A nanobody against the neddylation domain of a cullin

The surface this nanobody covers is made of helix, strand and loop, with exposed hydrophobic side chains lying among charged ones. It belongs to our target, a metazoan cullin protein neddylation domain-containing protein.

The target sequence is: MRKVFKVEEDRRHEVEAAIVRIMKARKMLSHSELIVESTNQLKARFNPDPMLIKRRIENLIERDYLKRDDQDQKLYHYIT

The starting nanobody, a VHH of 112 residues, is: EVQLVESGGGLVQAGGSLRLSCVASGIALDDYTLAWYRQPPGNERDWVATIYKSRTQYADSVKGRFTVSRDNAKNTLYLQMNSLEPEDTATYYCWDTPHQIWGQGTLVTVSS

Backbone model:
Amino acid sequence: MRKVFKVEEDRRHEVEAAIVRIMKARKMLSHSELIVESTNQLKARFNPDPMLIKRRIENLIERDYLKRDDQDQKLYHYIT
Amino acid sequence: EVQLVESGGGLVQAGGSLRLSCVASGIALDDYTLAWYRQPPGNERDWVATIYKSRTQYADSVKGRFTVSRDNAKNTLYLQMNSLEPEDTATYYCWDTPHQIWGQGTLVTVSS
């Protein structure tokens, strides 16, 4: 059980790092495009569940790394 | 097959203007995030501008001087560059996020 939690924690960190790297490079990106690019970058390590990616995006928004567009909730902005 | 082809680069004096084009084939550009990047000689590729639908965002160094736009009927992304400075000298690339592809690039040289 403890080894499973470590694997899940490591995957959360990898997904989060990929999202930040992508958003820093792109500055503005839609949800579907961020899912695609995140999956492409991570697929050599594991196949990320889109819900895992979504939860990490929401966490990054709460921590002010990202924000949603004021008029399109599916569009994200990188906060510099 | 999906391709992006940039054009419109050239030699221009400081203070001048150029309009770059990026023509796409094999895809429709209308609902995708599209971007311009540039690579100054001997440096890393830098972000310039992004467009998604009617939303645009610019690098601070070009804000107010450059305008990104698109013409979906012509399947073309544009970059209007005004008040060009020698520091704008670079190869300019367009980027298509869904297909993860770059164009060939078009060289812009701004002389003082």

Numbering is sequential along each chain and follows no antibody scheme. Every structure and binding outcome here is a model's prediction, with nothing measured.

On the target, helices present Ala25, Arg26, Glu33 and Glu37, strands carry Met28, Leu29, Ser30 and Leu75, and loops supply Lys27, Asp69 and Asp72. The binder's CDR1 and CDR3 lie over Leu29 and the glutamates, its CDR2 over Met28, Leu75 and the aspartates, and its framework meets Ala25 through Lys27. In each round we mutate the binder and compare it with the baseline, the best design so far.

Round 1. Thr33Ser with Tyr52Phe leaves predicted binding essentially unchanged. In CDR1, serine keeps both of threonine's hydrogen bonds to the target's Glu33 but, lacking a methyl group, stops packing on Leu29. In CDR2, phenylalanine rests on the target's Ser30 and Leu75 just as tyrosine does. These small deletions seem tolerable together, and we keep the starting design.

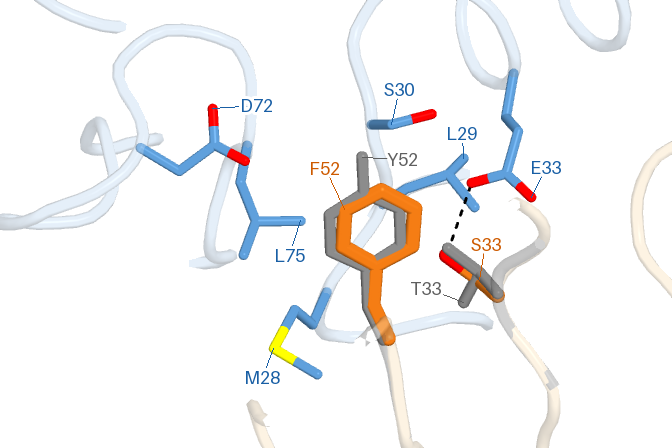
Thr33Ser and Tyr52Phe near the target's Leu29, Ser30, Glu33 and Leu75, with old side chains gray, new ones orange and target residues blue. Throughout, dashed lines are the polar contacts of just the one model drawn; some don't hold up in repeat predictions, and the text doesn't count them.

Round 2. With Tyr52Phe and Arg55Tyr, predicted affinity falls. In the baseline, CDR2's Arg55 lies against the target's Met28, Gln71 and Leu75, hydrogen-bonds to Gln71 and forms a salt bridge with Asp69. The variant cannot be placed reliably. Since Phe52 was tolerated before, suspicion rests on the rigid ring at 55, though it is not tested alone.

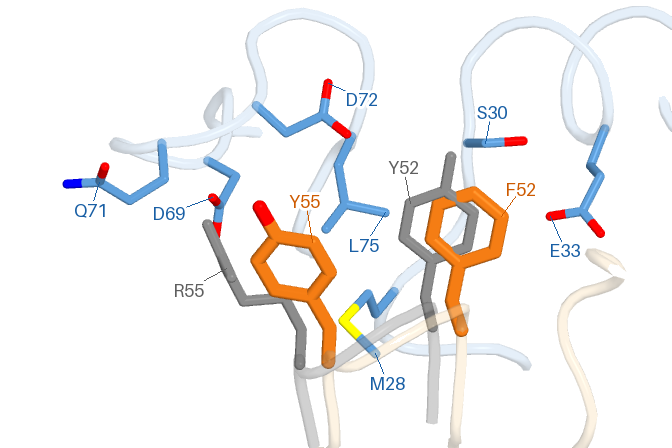
Arg55Tyr and Tyr52Phe with the target's Met28, Ser30, Asp69, Gln71 and Leu75.

Round 3. Thr97Ala greatly improves predicted binding. Threonine at this CDR3 position touches the target's Leu29 and Glu33. Alanine keeps only Glu33, but the binder's neighboring Pro98 now packs on that glutamate too. Removing a branched side chain may let the loop settle more comfortably against the helix. This design becomes the baseline.

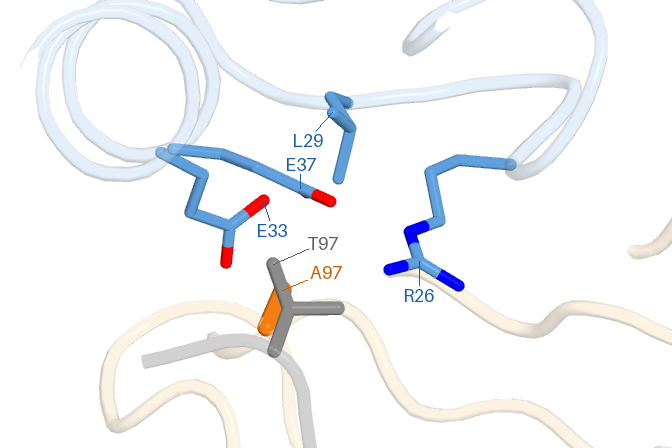
Thr97Ala beside the target's Arg26, Leu29, Glu33 and Glu37.

Round 4. Arg55Gly reduces predicted binding sharply. Glycine has nothing to replace arginine's packing on the target's Met28, Asp69 and Leu75 or its salt bridge to Asp69, and no dependable pose emerges. The loss could come from the empty space, from a more flexible CDR2, or from both.

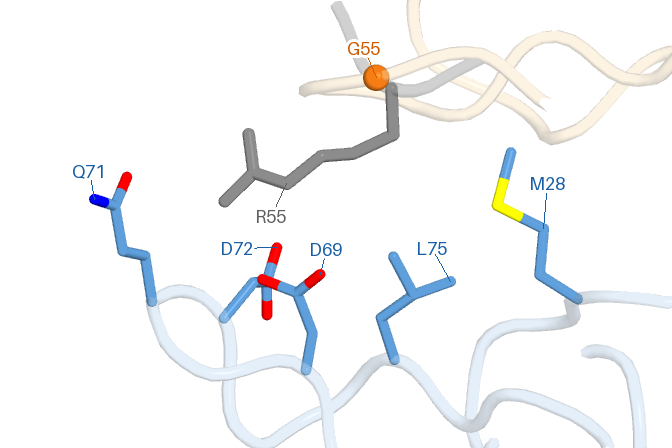
Arg55Gly laid onto the earlier design's pose, near the target's Met28, Asp69 and Leu75.

Round 5. Predicted affinity falls steeply with Tyr52Met and Pro98Gly. Methionine still reaches the target's Ser30 and Leu75, but lacks the hydrogen bond that Tyr52 makes to Asp72 in this baseline. Glycine scarcely meets Glu33, where proline packed. Both mutations exchange a ring for something more flexible, and either could be responsible.

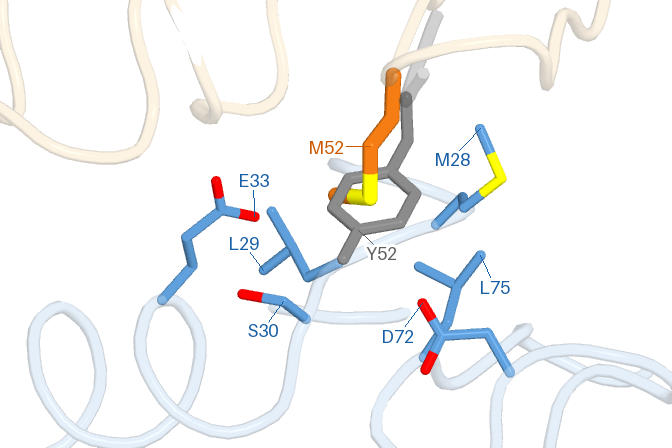
Tyr52Met with the target's Ser30, Asp72 and Leu75.

Round 6. Thr50Ile plus Lys53Tyr, both in CDR2, leaves predicted binding much reduced. Isoleucine preserves the packing on the target's Met28, but has no hydroxyl to bond with the backbone of Arg26. Tyrosine gives up lysine's salt bridge to Asp72 and finds no lasting partner. Two polar links vanish at once, so we cannot divide the cost between them.

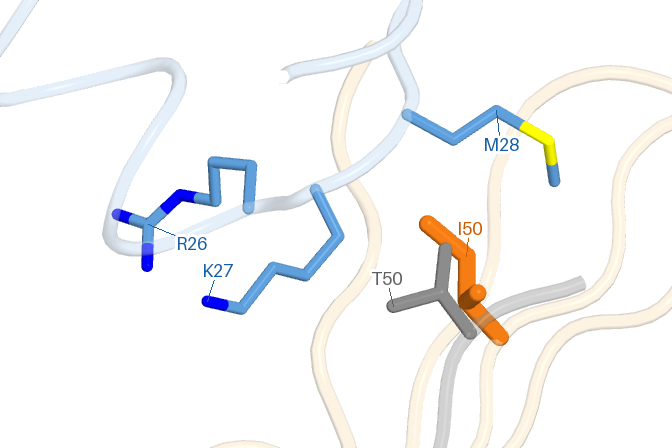
Thr50Ile next to the target's Arg26, Lys27 and Met28.

Round 7. For Thr33His with Arg55Gln, predicted affinity falls a long way, and the binder's position becomes uncertain. Histidine may be too bulky for the place threonine fills between the target's Leu29 and Glu33, while neutral glutamine cannot form a salt bridge with Asp69. The pair does not tell us which matters more.

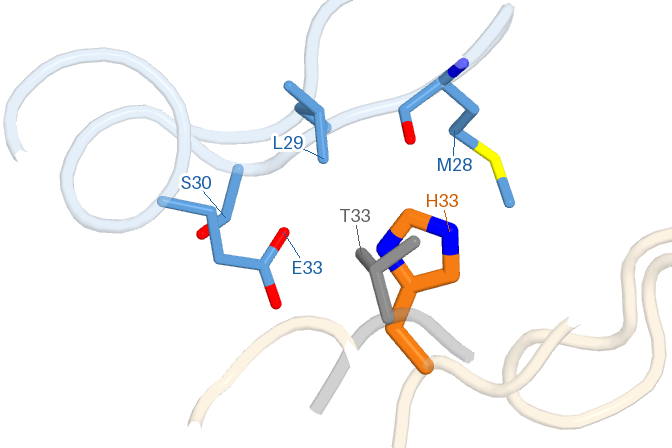
Thr33His near the target's Leu29, Ser30 and Glu33.

Round 8. Tyr52Trp and Trp95Arg together reduce predicted binding severely, leaving no convincing complex. In the baseline, CDR3's Trp95 spreads across the target's Arg26, Leu29 and Glu37. Arginine there would remove a broad aromatic face and bring a positive charge near Arg26. That is a plausible cause, but the ring at 52, over the target's Ser30 and Leu75, grows at the same time.

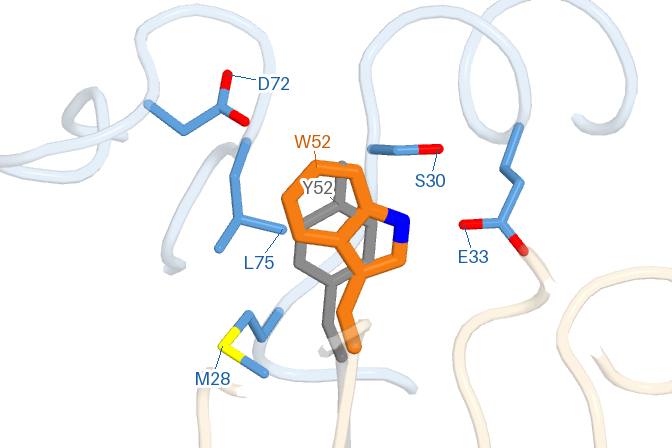
Tyr52Trp beside the target's Ser30, Asp72 and Leu75.

Round 9. With Thr33Trp alone, predicted affinity falls heavily. Threonine packs on the target's Leu29 and bonds to Glu33 through both backbone and side chain, whereas the tryptophan variant has no well-defined pose. Taken with the serine and histidine variants, this suggests a tight site suited to a small hydroxyl-bearing residue.

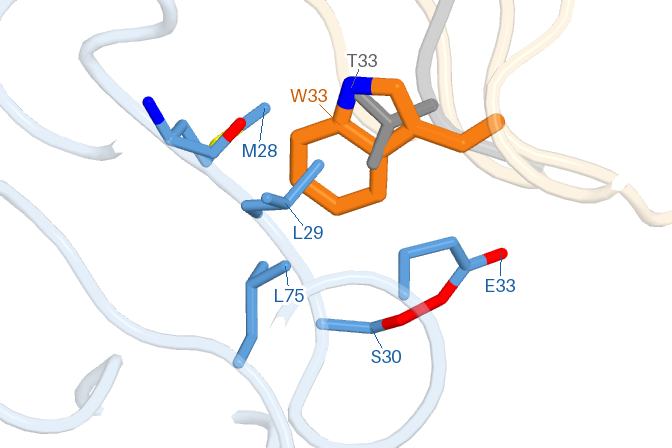
Thr33Trp with the target's Leu29, Ser30 and Glu33.

Round 10. Ile51Ser with Tyr52Trp leaves predicted binding about where it was. CDR2 position 51 only grazes the target's Met28, before and after. Tryptophan gives up the Ser30 contact and the hydrogen bond to Asp72, but packs on Asp72 and Leu75, while the binder's Thr50 gains packing on Arg26. So a larger ring can fit at 52, which points toward Trp95Arg as the trouble in round 8. The baseline stays.

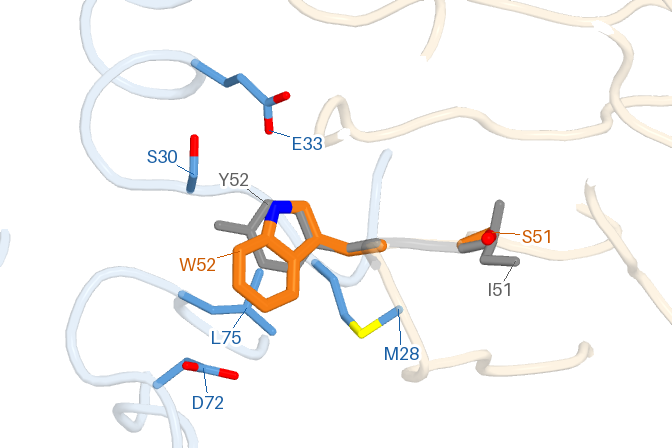
Tyr52Trp and Ile51Ser near the target's Met28, Ser30, Asp72 and Leu75.

Round 11. Under Tyr32Lys and Lys53Ile, predicted binding is strongly reduced and the docking is unresolved. CDR1's Tyr32 makes only marginal contact with the target's Glu33, whereas Lys53 has a salt bridge to Asp72 that isoleucine cannot make. The lost charge pair is the more obvious explanation, although lysine at 32 may contribute.

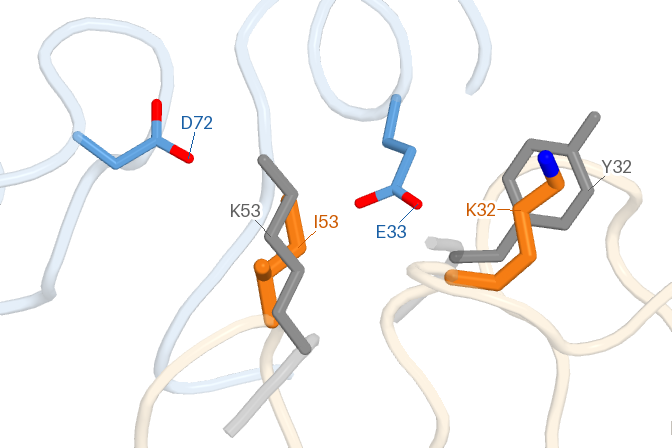
Lys53Ile and Tyr32Lys laid onto the earlier design's pose, with the target's Glu33 and Asp72.

Round 12. Ile51Leu makes predicted affinity fall. Both side chains merely brush the target's Met28, so the contacts do not explain it. Serine was tolerated here alongside Trp52, so we cannot claim that the position demands isoleucine either.

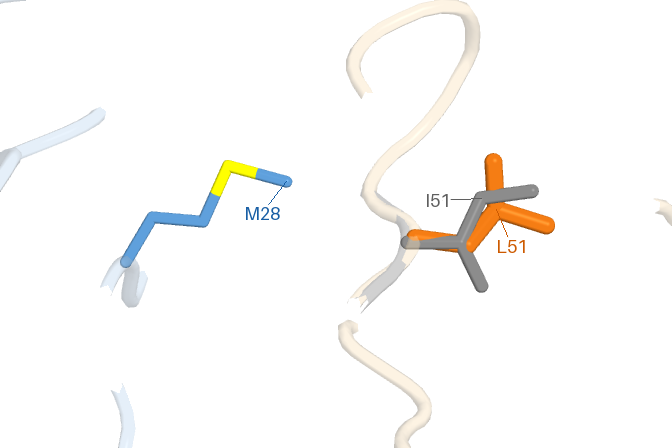
Ile51Leu near the target's Met28.

Round 13. Tyr52Asp with Lys53Phe brings a large fall in predicted affinity, and no trustworthy pose. The pair removes the ring that covers the target's Ser30 and Leu75, along with both polar links to Asp72. It also puts a negative charge near that aspartate, where repulsion would be expected.

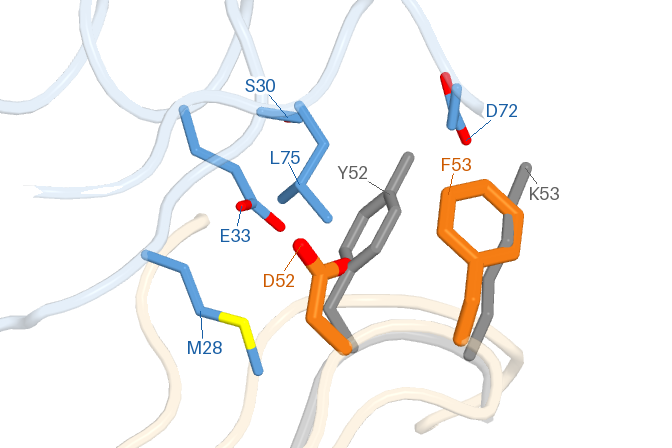
Tyr52Asp and Lys53Phe laid onto the earlier design's pose, by the target's Ser30, Asp72 and Leu75.

Round 14. Predicted binding is reduced by Gln100Arg. This CDR3 glutamine lies on the target's Val36 and Glu37. Arginine keeps Glu37, leaves Val36, and reaches Asn40 for packing and a hydrogen bond. No salt bridge to Glu37 appears, and the new bond apparently does not make up for the altered fit along the helix.

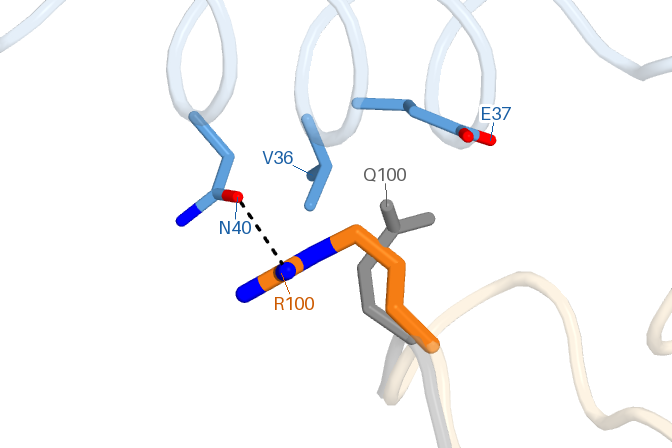
Gln100Arg with the target's Val36, Glu37 and Asn40.

Round 15. With Arg55Leu, predicted binding is effectively unchanged. Leucine loses the salt bridge to the target's Asp69 and only skims Met28, Asp69 and Leu75. The charge therefore looks dispensable. Compare glycine in round 4: an aliphatic side chain may supply enough bulk or loop stability even with little contact. Arg55 stays in the baseline.

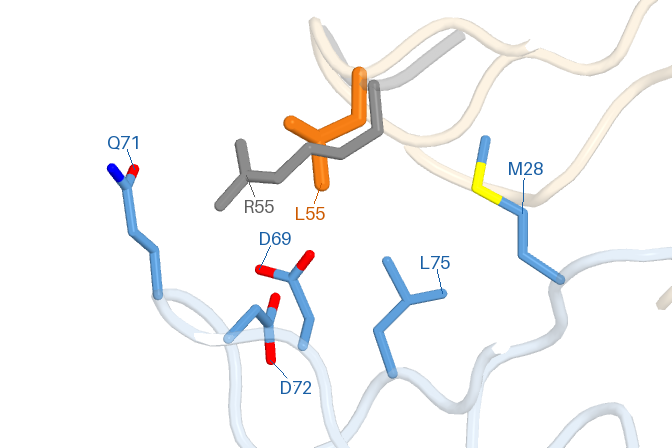
Arg55Leu beside the target's Met28, Asp69 and Leu75.

Round 16. Pro98Thr leaves predicted affinity roughly level. Proline packs against the target's Glu33, and threonine hydrogen-bonds to it instead. One interaction seems to stand in for the other, and without a gain we retain proline.

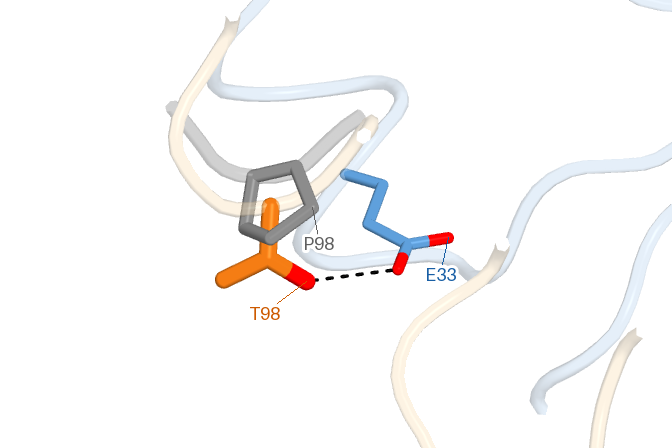
Pro98Thr next to the target's Glu33.

Round 17. When Thr33Ser joins Arg55Leu, predicted affinity falls. Serine again holds the target's Glu33 but lets go of Leu29, and leucine again sits loosely by Met28, Asp69 and Leu75. Leu55 alone was neutral, so serine accounts for the difference from round 15. Threonine's methyl group, dispensable in round 1, may matter more once CDR2 has fewer contacts.

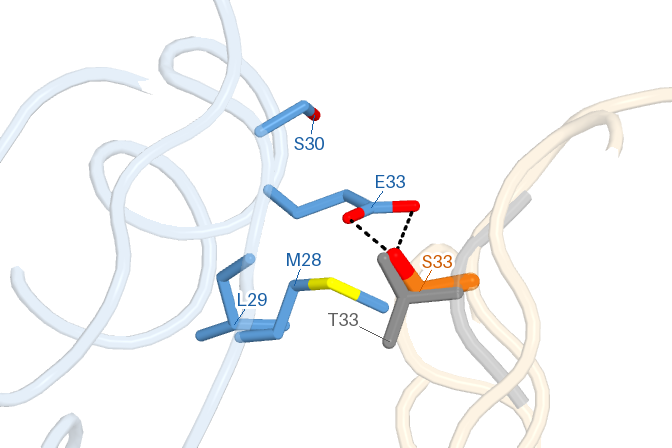
Thr33Ser near the target's Leu29 and Glu33.

Round 18. Tyr32Ser improves predicted binding. Either residue has only a glancing contact with the target's Glu33, so the interface offers no direct explanation. A smaller side chain might help CDR1 settle, but that is conjecture. Ser32 joins Ala97 in the baseline.

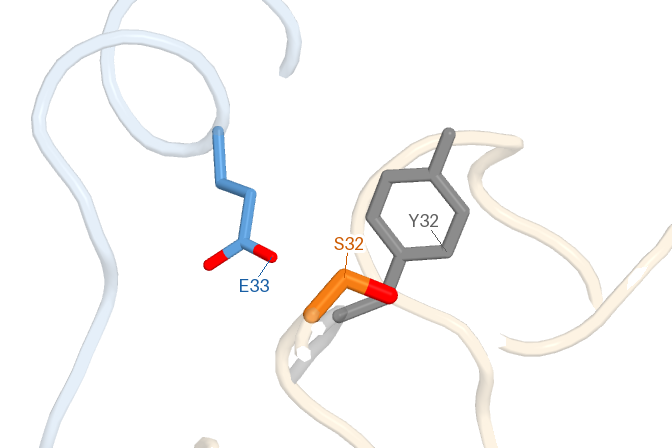
Tyr32Ser beside the target's Glu33.

Round 19. With Arg55Ile and Gln57Lys, predicted affinity rises. Isoleucine gives up arginine's salt bridge to the target's Asp69 and hydrogen bond to Gln71, and packs on Met28 and Leu75. At CDR2 position 57, glutamine hardly reaches the target, whereas lysine lies along Met28 and hydrogen-bonds to His77 and the backbone of Lys27. The binder's Tyr52 adds packing on Asp72, while Thr50 loses its bond to the Arg26 backbone. Closer coverage of the strands probably outweighs the losses, though neither mutation can take the credit alone. Both are carried forward.

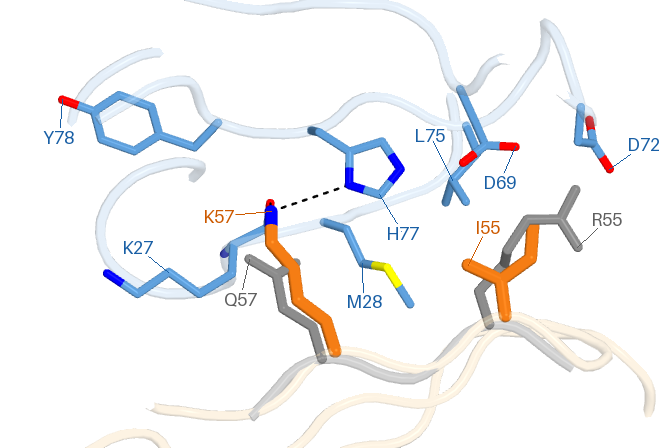
Arg55Ile and Gln57Lys with the target's Lys27, Met28, Asp69, Leu75 and His77.

The best design overall combines Tyr32Ser, Arg55Ile, Gln57Lys and Thr97Ala. Its predicted binding is greatly improved over the start, and its interface is modelled with confidence.

Its sequence is: EVQLVESGGGLVQAGGSLRLSCVASGIALDDSTLAWYRQPPGNERDWVATIYKSITKYADSVKGRFTVSRDNAKNTLYLQMNSLEPEDTATYYCWDAPHQIWGQGTLVTVSS

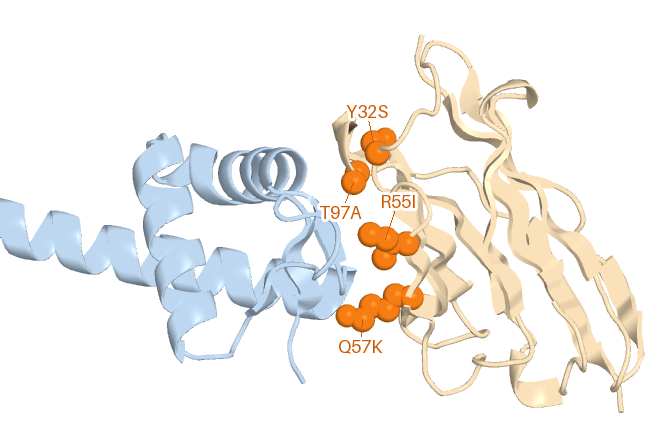
The whole final complex, with the target pale blue, the binder pale orange and the side chains that differ from the start as orange spheres.

So what does this target want from a binder? Around its Leu29 and Glu33, the predictions favor compact side chains: threonine at binder position 33 for hydrogen bonds and packing, alanine at 97, and proline or threonine at 98. Serine is preferred to tyrosine at 32, for reasons the contacts leave open. Trp95 provides a broad face over the target's Arg26, Leu29 and Glu37, and Gln100 follows the helix at Val36 and Glu37. The framework's Tyr37 bonds to Ala25 and Arg26, and its Trp47 rests on Lys27, though neither is varied here.

Over the target's Met28 and Leu75, the predictions favor an aromatic ring at binder position 52 and the pairing of Ile55 with Lys57, whose amino group reaches His77 and the Lys27 backbone. Thr50 also covers Met28. Of the two salt bridges, the one to Asp69 can be given up, while Lys53's bridge to Asp72 looks worth keeping: every variant without it fares far worse, although each carries a second mutation.

The predictions argue against a bulky ring at 33, glycine at 55, leucine at 51 and arginine at 100 and, less certainly, against replacing Trp95 or putting an acid beside the target's Asp72. They also favor checking combinations, since mutations tolerated in separate designs can reduce predicted binding together.